# Fitting an antibody to the charged surface of TnpW

How does an antibody grip a surface where oily side chains sit among charges of both signs? Burying a hydrophobic group is usually rewarding, but taking a charge out of water is costly unless a partner awaits it. Our site on the transposon-encoded protein TnpW from Ruminococcus poses this problem, with leucine and phenylalanine in a basic N-terminal stretch beside a largely acidic helix.

Target sequence: MSLFRKDKPRKPPADCEGLEVRIESSTCTGEKTIGFFDPNTRKLKYTELVRAQDDIDAFCEKYGVTIKK

Starting antibody Fv: VH: EVQLVESGGDLVKPGGSLKLSCAASRFTISRFPTSWVRQTPDKRLEWVATILRNPNDLYYPDSVKGRFTISRDNAKNTLYLQMSSLRSEDTAMYYCARALLDYLDYWGQGTSVTVSS VL: DVVMTQTPLSLPVSLGDQASISCRSSQSLVDDDGNNLLHWYLQKPGQSPKVLMYKASNRASGVSDRFSGSGSGTDFTLKISRVEAEDLGVYFCSQTMEDSVTFGAGTKLELK

Modelled complex:
């Protein structure tokens, strides 16, 4: 186990294991959200507002995930 | 851009104390583990402290355990390293660094500590 | 303590050369999820270290695809396909298992 994860394991929510992490923008408002892409509904789950890179990094740190660019 | 700025490095005598600060900008310091890493005059890197997202989870190597204390002030978005019982072998450039996904993804520019008679 | 051994300690090159740097750990760096907790940092002259590779083979954001990392367990390699001037500096490997962070002694990549 990594030193940096000793306080708690990091992993996606159980229903999101293996799902891609995406960032989506509203074409109307430009608001960005980050979440797990559900291929069945074609919508993001467990979404959080993205105002800055800090929010992306914090999401990734919280769930132990990376974003494909 | 994430930025980490260390301060408080100084020339001190053996047995002295010193408190280093690391001001974080453009990220919330409590959302990530953070560490102090020092670079000695021979250019080797040595880890000296880590605080996790849970503020009670603190880690140190044996070389500094009991002499150094890492802490964080979330209101000031600042990381600290309290050093006491300083020795000549503590002479180094002290960096603070943020951890992301098991590695140190951003490092500050460092603050210089010299322990000499 | 996990000891990290880098070879060579100095690597003189010409621009355009291929370069290869080795890092060996005294213990396995494989975590419970099968990841290798071995990372590479580059410190350019006059600068602080900057992450280059993480978990053995993953490039950090903005790192050229001329860099590749390989290896598992205890033996790891960083390769540069064509050395450019901006690649010069000291390369450190590092491990983050369990109770510690330790670093290799560094490999200085410098012009002949």
């Amino acid at each position: 186990m990594s030193l940096f994860r000793k306080d708690k394991p990091r992993k996606p929510p159980a229903d999101c294991e293996g799902l891609e992490v995406r960032i989506e923008s509203s074409t109307c408002t430009g608001e960005k959200t980050i979440g797990f892409f559900d291929p069945n509904t074609r919508k993001l789950k467990y979404t959080e507002l993205v105002r800055a890179q800090d929010d992306i990094d914090a999401f990734c740190e919280k769930y132990g995930v990376t974003i494909k660019k | 851009e994430v930025q980490l700025v260390e301060s408080g490095g100084d020339l001190v005598k053996p047995g002295g104390s010193l408190k280093l600060s690391c001001a974080a900008s453009r990220f919330t310091i409590s959302r990530f583990p953070t560490s102090w890493v020092r670079q000695t005059p021979d250019k080797r890197l040595e880890w000296v402290a880590t605080i996790l997202r849970n503020p009670n989870d603190l880690y140190y190597p044996d070389s500094v355990k009991g002499r150094f204390t890492i802490s964080r002030d979330n209101a000031k978005n600042t990381l600290y390293l309290q050093m006491s019982s300083l020795r000549s072998e503590d002479t180094a450039m002290y960096y603070c660094a943020r951890a992301l996904l098991d590695y140190l993804d951003y490092w500050g520019q460092g603050t210089s500590v010299t322990v000499s008679s | 303590d996990v000891v990290m051994t880098q070879t060579p300690l100095s690597l003189p090159v010409s621009l355009g050369d291929q370069a290869s740097i080795s890092c060996r750990s005294s213990q396995s760096l494989v975590d419970d999820d099968g990841n290798n907790l071995l990372h590479w940092y580059l410190q350019k002259p006059g600068q602080s270290p900057k992450v280059l590779m993480y978990k053995a083979s993953n490039r950090a954001s903005g790192v050229s695809d001329r860099f590749s990392g390989s290896g598992s367990g205890t033996d790891f390699t960083l390769k540069i396909s064509r050395v450019e001037a901006e690649d010069l500096g000291v390369y450190f490997c590092s491990q983050t298992m369990e109770d510690s962070v330790t670093f290799g002694a560094g490999t200085k990549l410098e012009l002949k």

All structures and binding changes here are computed, and none has been checked by experiment. Numbering runs sequentially along each chain. Binder residues carry the label VH or VL, and unlabelled residues belong to the target. Each variant is made from, and compared with, the best design so far, called the parent.

## 1. VH S35G + VH Y59Q + VL M97W

How does binding shift, if at all, with these substitutions?

Prediction: It shifts downward, so the parent stays.

VH Tyr59 rests against Leu3 and Lys6, whereas glutamine keeps only Leu3. VH Gly35 gives up a faint touch on Phe4, and VL Trp97 remains as peripheral as the methionine was. Lost aromatic packing may contribute, though the substitutions cannot be separated.

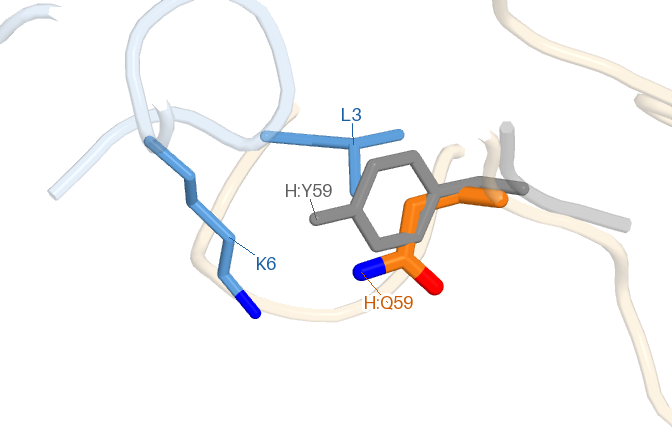
VH Y59Q, with the old side chain gray, the new one orange, and target Leu3 and Lys6 blue. These views use one predicted model apiece and draw its polar contacts as dashes; some don't hold up in repeat predictions, and the text doesn't count them.

## 2. VH T28D + VH L52I + VL D31S

True or false: this combination strengthens binding.

Prediction: False; binding gets much weaker.

VH Thr28 hydrogen-bonds to Asp54, while aspartate only grazes it and brings a like charge. VL Ser31 loses the aspartate's salt bridge to Arg5. Since VH Ile52 preserves packing against Phe4, Lys6 and Asp7, the polar losses seem the likelier cause.

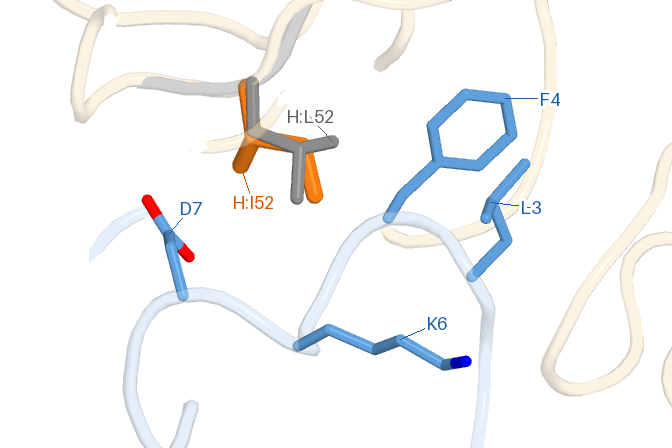
VH L52I beside target Leu3, Phe4, Lys6 and Asp7.

## 3. VH L52N + VH Y59K + VH D102E

Do these substitutions hurt binding?

Prediction: Yes, they hurt it.

VH Glu102 retains the aspartate's hydrogen bond to Ser2 and salt bridge to Arg5. However, VH Asn52 lets go of Lys6 and Asp7, and VH Lys59 also loses Lys6. Thinner packing along this stretch is a plausible explanation.

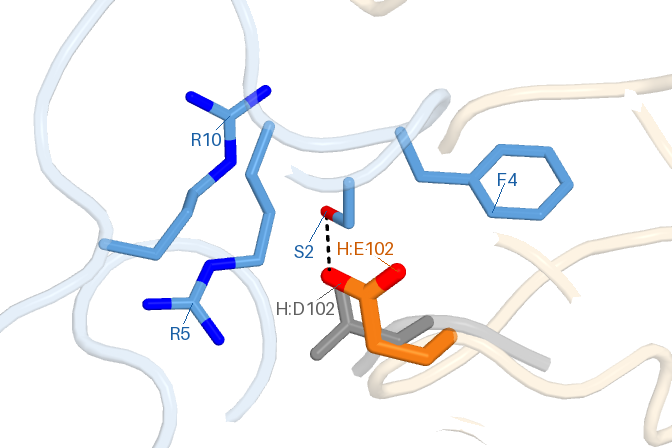
VH D102E with target Ser2, Phe4, Arg5 and Arg10.

## 4. VH L104M + VL D31Y + VL D33W

What's the binding verdict on this set?

Prediction: Unfavorable, with weaker binding.

VL Asp31 and VL Asp33 pair with the positive Arg5, and neutral rings cannot replace those salt bridges. The tyrosine settles against Met1, while the tryptophan finds no lasting partner. VH Met104 still contacts Phe4, so suspicion falls on the missing charges.

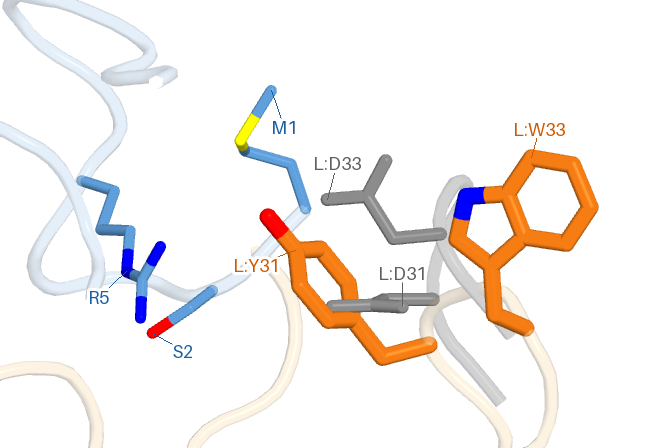
VL D31Y + VL D33W near target Met1, Ser2 and Arg5.

## 5. VH L100R + VL L37W + VL T96M

True or false: this variant no longer binds as well as the parent.

Prediction: True, it binds far less well.

In the parent, VH Leu100 lies against Asp57 and Glu61, VL Leu37 meets Ser2, and VL Thr96 touches Phe4 while its backbone bonds to that of Leu3. The variant cannot be placed reliably on the target. Crowding is conceivable, but there are no trustworthy new contacts to show it.

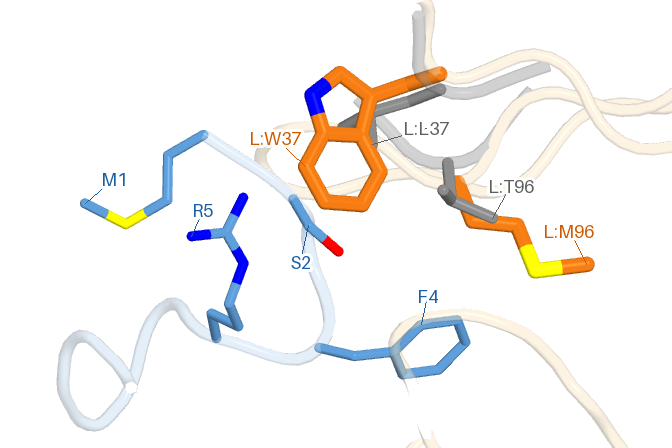
VL T96M + VL L37W overlaid on the parent's pose, with target Met1, Ser2, Phe4 and Arg5.

## 6. VH L101W

Which way, if any, does VH L101W move binding?

Prediction: Sharply downward.

VH Leu101 hydrogen-bonds through its backbone to Glu61 and nestles against Gly64. With tryptophan, no dependable binding arrangement emerges. The substitution stands alone, so the effect is its own; perhaps the indole ring is too large for the space at the helix end.

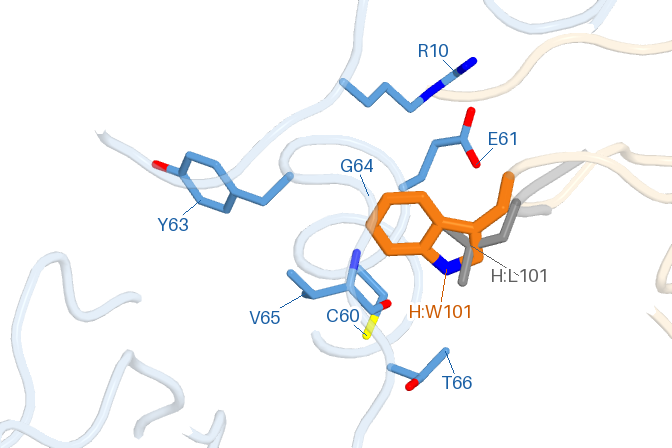
VH L101W overlaid on the parent's pose, near target Cys60, Glu61 and Gly64.

## 7. VH R53K

True or false: VH R53K tightens binding.

Prediction: False; binding weakens.

Lysine keeps the arginine's backbone hydrogen bond to Asp7, escapes the like charge of Lys8 and adds contact with Glu61, though it remains near Arg10. Neighboring VH Asn54 stops packing against Asp7. These mixed changes do not clearly explain the decline.

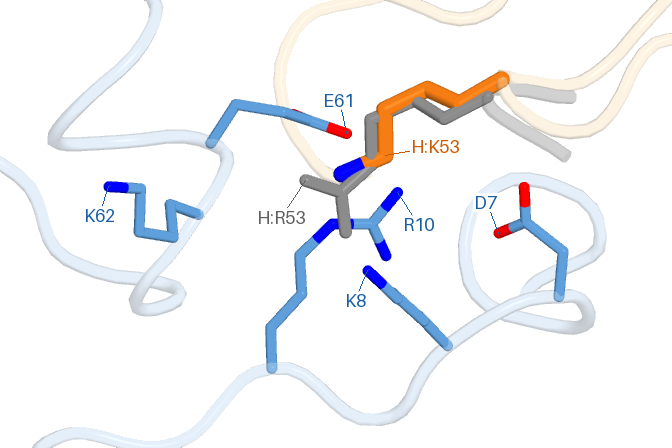
VH R53K among target Asp7, Lys8, Arg10, Glu61 and Lys62.

## 8. VH R31Y

Does VH R31Y harm binding?

Prediction: Yes, severely.

VH Arg31 forms salt bridges with Asp54 and Asp55 and leans on Ala58. Tyrosine merely brushes Ala58 and Glu61. This isolated change suggests that the acidic helix needs a long, positively charged partner here.

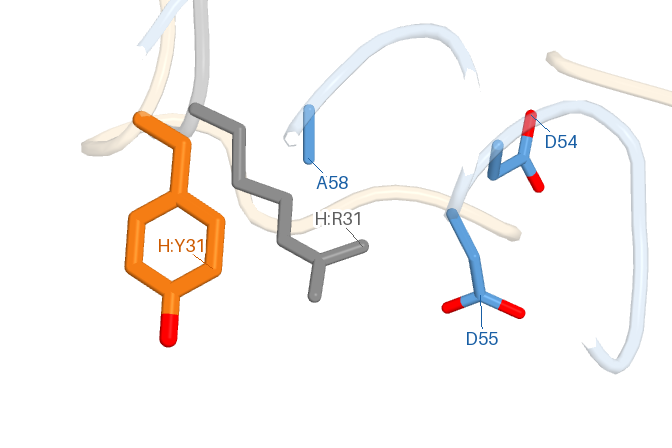
VH R31Y facing target Asp54, Asp55 and Ala58.

## 9. VH F27S + VH S35T + VL L37M

What's the verdict on binding for this combination?

Prediction: Favorable, with stronger binding. This variant becomes the parent.

VH Phe27 presses a nonpolar ring against Asp54, whereas serine offers it a hydrogen bond. Asp54 also gains packing from VH Phe32 and a salt bridge from VH Arg98. VH Thr35, like the serine before it, only skims Phe4, and VL Met37 loosens contact with Ser2. Better partnering of Asp54 is the natural inference, although no substitution is tested alone.

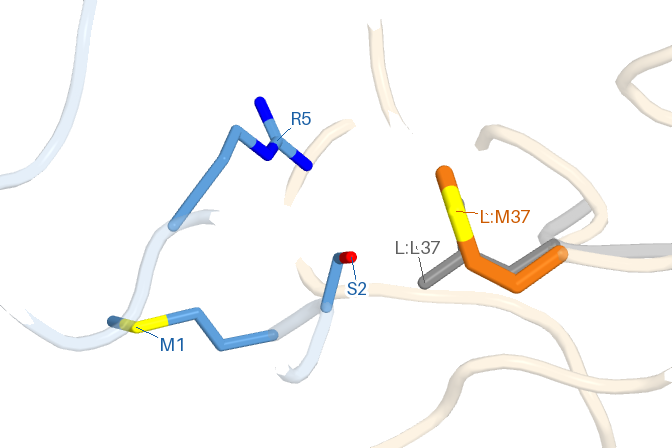
VL L37M beside target Met1, Ser2 and Arg5.

## 10. VH S27N + VH L101M + VH D102S

True or false: with these substitutions, binding falls short of the new parent's.

Prediction: True, by a wide margin.

VH Asn27 loses the hydrogen bond to Asp54, as does the adjacent VH Thr28 backbone. VH Met101 keeps Glu61 and Gly64 but drops Cys60. VH Ser102 touches Phe4 in place of the aspartate's bonds to Ser2, Arg5 and Arg10. Losses on both sides of the site probably add up.

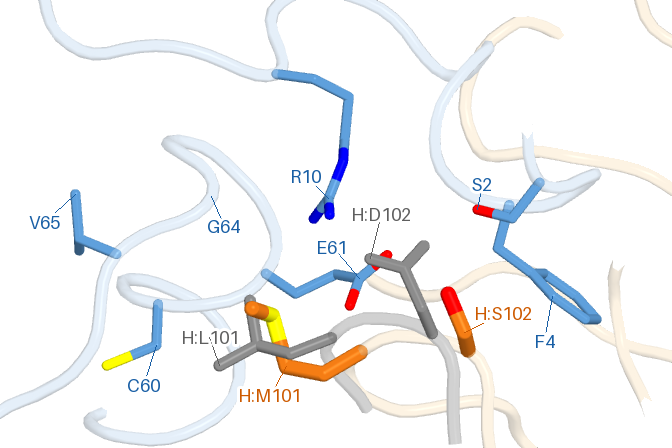
VH L101M + VH D102S with target Ser2, Phe4, Arg10, Cys60, Glu61 and Gly64.

## 11. VH R53E

Can you tell how binding shifts, if at all, with VH R53E?

Prediction: It drops steeply.

In this parent, VH Arg53 only grazes the target. Glutamate forms a salt bridge with Lys8, but the antibody shifts position, and VH Ser27, VH Thr28 and VH Arg31 all lose their bonds to Asp54. New contacts with Glu31, Tyr46 and Thr47 apparently fail to compensate. A locally attractive charge pair can come at the expense of the whole arrangement.

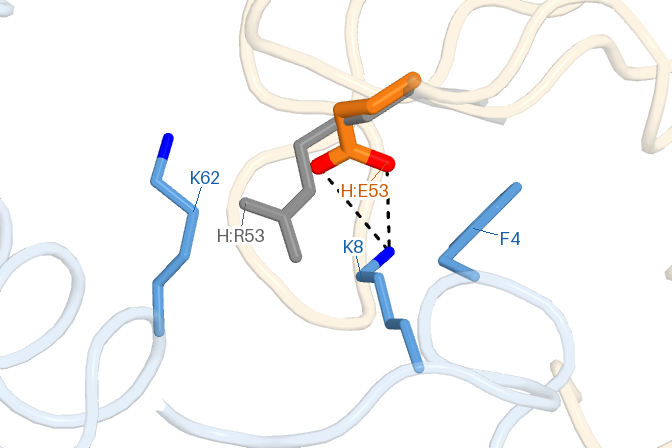
VH R53E, with the parent laid onto the variant's pose, near target Phe4, Lys8 and Lys62.

## 12. VH T50I + VH D57Y + VH L101V

True or false: this set improves binding.

Prediction: False; binding gets weaker.

VH Ile50 adds contact with Leu3, and VH Tyr57 removes a like charge beside Asp7 while reaching Lys6. Yet the shorter VH Val101 loses Cys60, and salt bridges disappear between VH Asp102 and Arg10 and between VL Asp33 and Arg5. The losses seem to outweigh the extra packing.

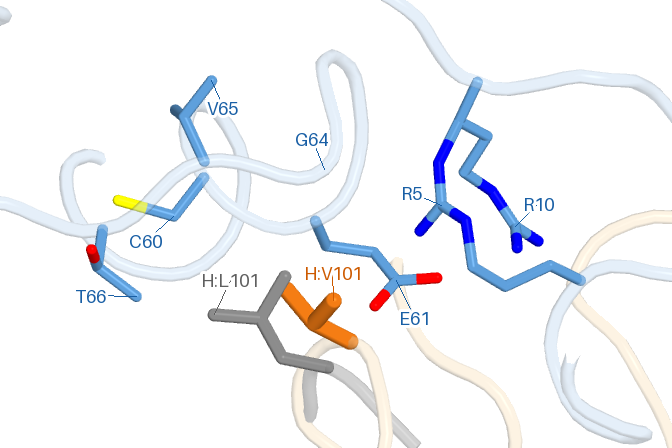
VH L101V with target Arg5, Arg10, Cys60, Glu61 and Gly64.

## 13. VH L52N + VH A99S + VH D102Y

Does binding suffer in this variant?

Prediction: No, it is essentially unchanged, and the parent is retained.

VH Tyr102 trades the aspartate's hydrogen bond and salt bridges for packing across Ser2, Leu3, Phe4 and Arg10. VH Asn52 loses Lys6, and VH Ser99 eases away from Phe4. The ring's broad contact may offset these losses.

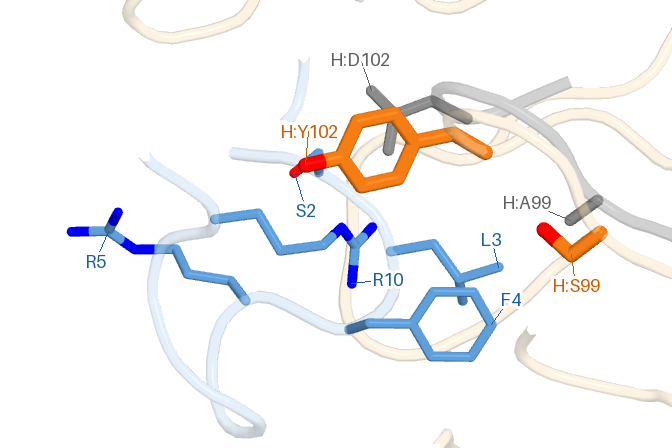
VH D102Y + VH A99S beside target Ser2, Leu3, Phe4, Arg5 and Arg10.

## 14. VH D57S + VH R98K + VH L100F

What binding verdict would you give here?

Prediction: Indifferent, with no real change. The parent stays.

VH Ser57 replaces a like-charge encounter with a hydrogen bond to Asp7, and VH Phe100 extends the leucine's packing to Cys60. Meanwhile, VH Lys98 fails to keep the arginine's salt bridges to Asp54 and Asp57. Gains and losses plausibly cancel.

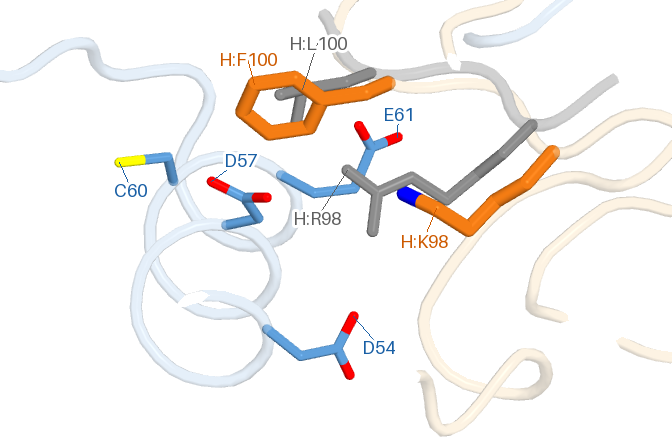
VH L100F + VH R98K with target Asp54, Asp57, Cys60 and Glu61.

## 15. VL T96E

True or false: with VL T96E, the antibody no longer matches the parent's binding.

Prediction: False; it binds better and becomes the parent.

Glutamate preserves the backbone pairing with Leu3 and the contact with Phe4. Where threonine makes a backbone hydrogen bond to Ser2, glutamate bonds through its side chain and also packs against that serine. Its longer reach and carboxylate probably suit this polar spot.

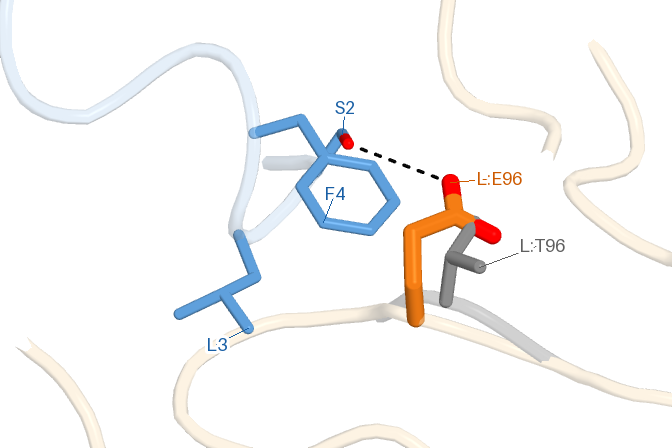
VL T96E with target Ser2, Leu3 and Phe4.

## What the target wants

The design with the best predicted binding carries VH F27S + VH S35T + VL L37M + VL T96E, and its interface is modelled with confidence.

Final sequence: VH: EVQLVESGGDLVKPGGSLKLSCAASRSTISRFPTTWVRQTPDKRLEWVATILRNPNDLYYPDSVKGRFTISRDNAKNTLYLQMSSLRSEDTAMYYCARALLDYLDYWGQGTSVTVSS VL: DVVMTQTPLSLPVSLGDQASISCRSSQSLVDDDGNNMLHWYLQKPGQSPKVLMYKASNRASGVSDRFSGSGSGTDFTLKISRVEAEDLGVYFCSQEMEDSVTFGAGTKLELK

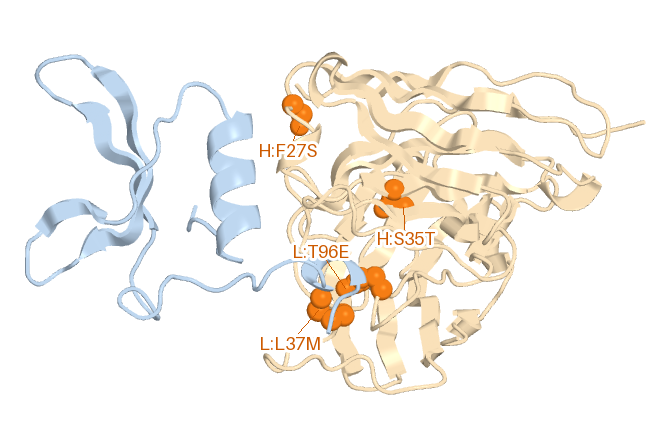
The whole final complex, with the target pale blue, the binder pale orange, and side chains that differ from the start as orange spheres.

Along the acidic helix, the predictions favor arginine at VH 31 and hydrogen bonds to Asp54 from VH Ser27 and VH Thr28. Near Cys60 and Gly64, they favor leucine at VH 101.

At the N-terminus, they favor glutamate at VL 96 for Ser2. Less directly, combined substitutions support acidic residues at VL 31 and VL 33 for Arg5, and tyrosine at VH 59 for Leu3 and Lys6. Nonpolar VH Pro33, VH Leu52, VH Ala99 and VH Leu104 surround Phe4. VH Arg98 and VH Asp102 supply salt bridges, though each appears replaceable in some combinations.

The predictions argue most clearly against tyrosine at VH 31, tryptophan at VH 101, and lysine or especially glutamate in place of VH Arg53, however modest that arginine's contacts look.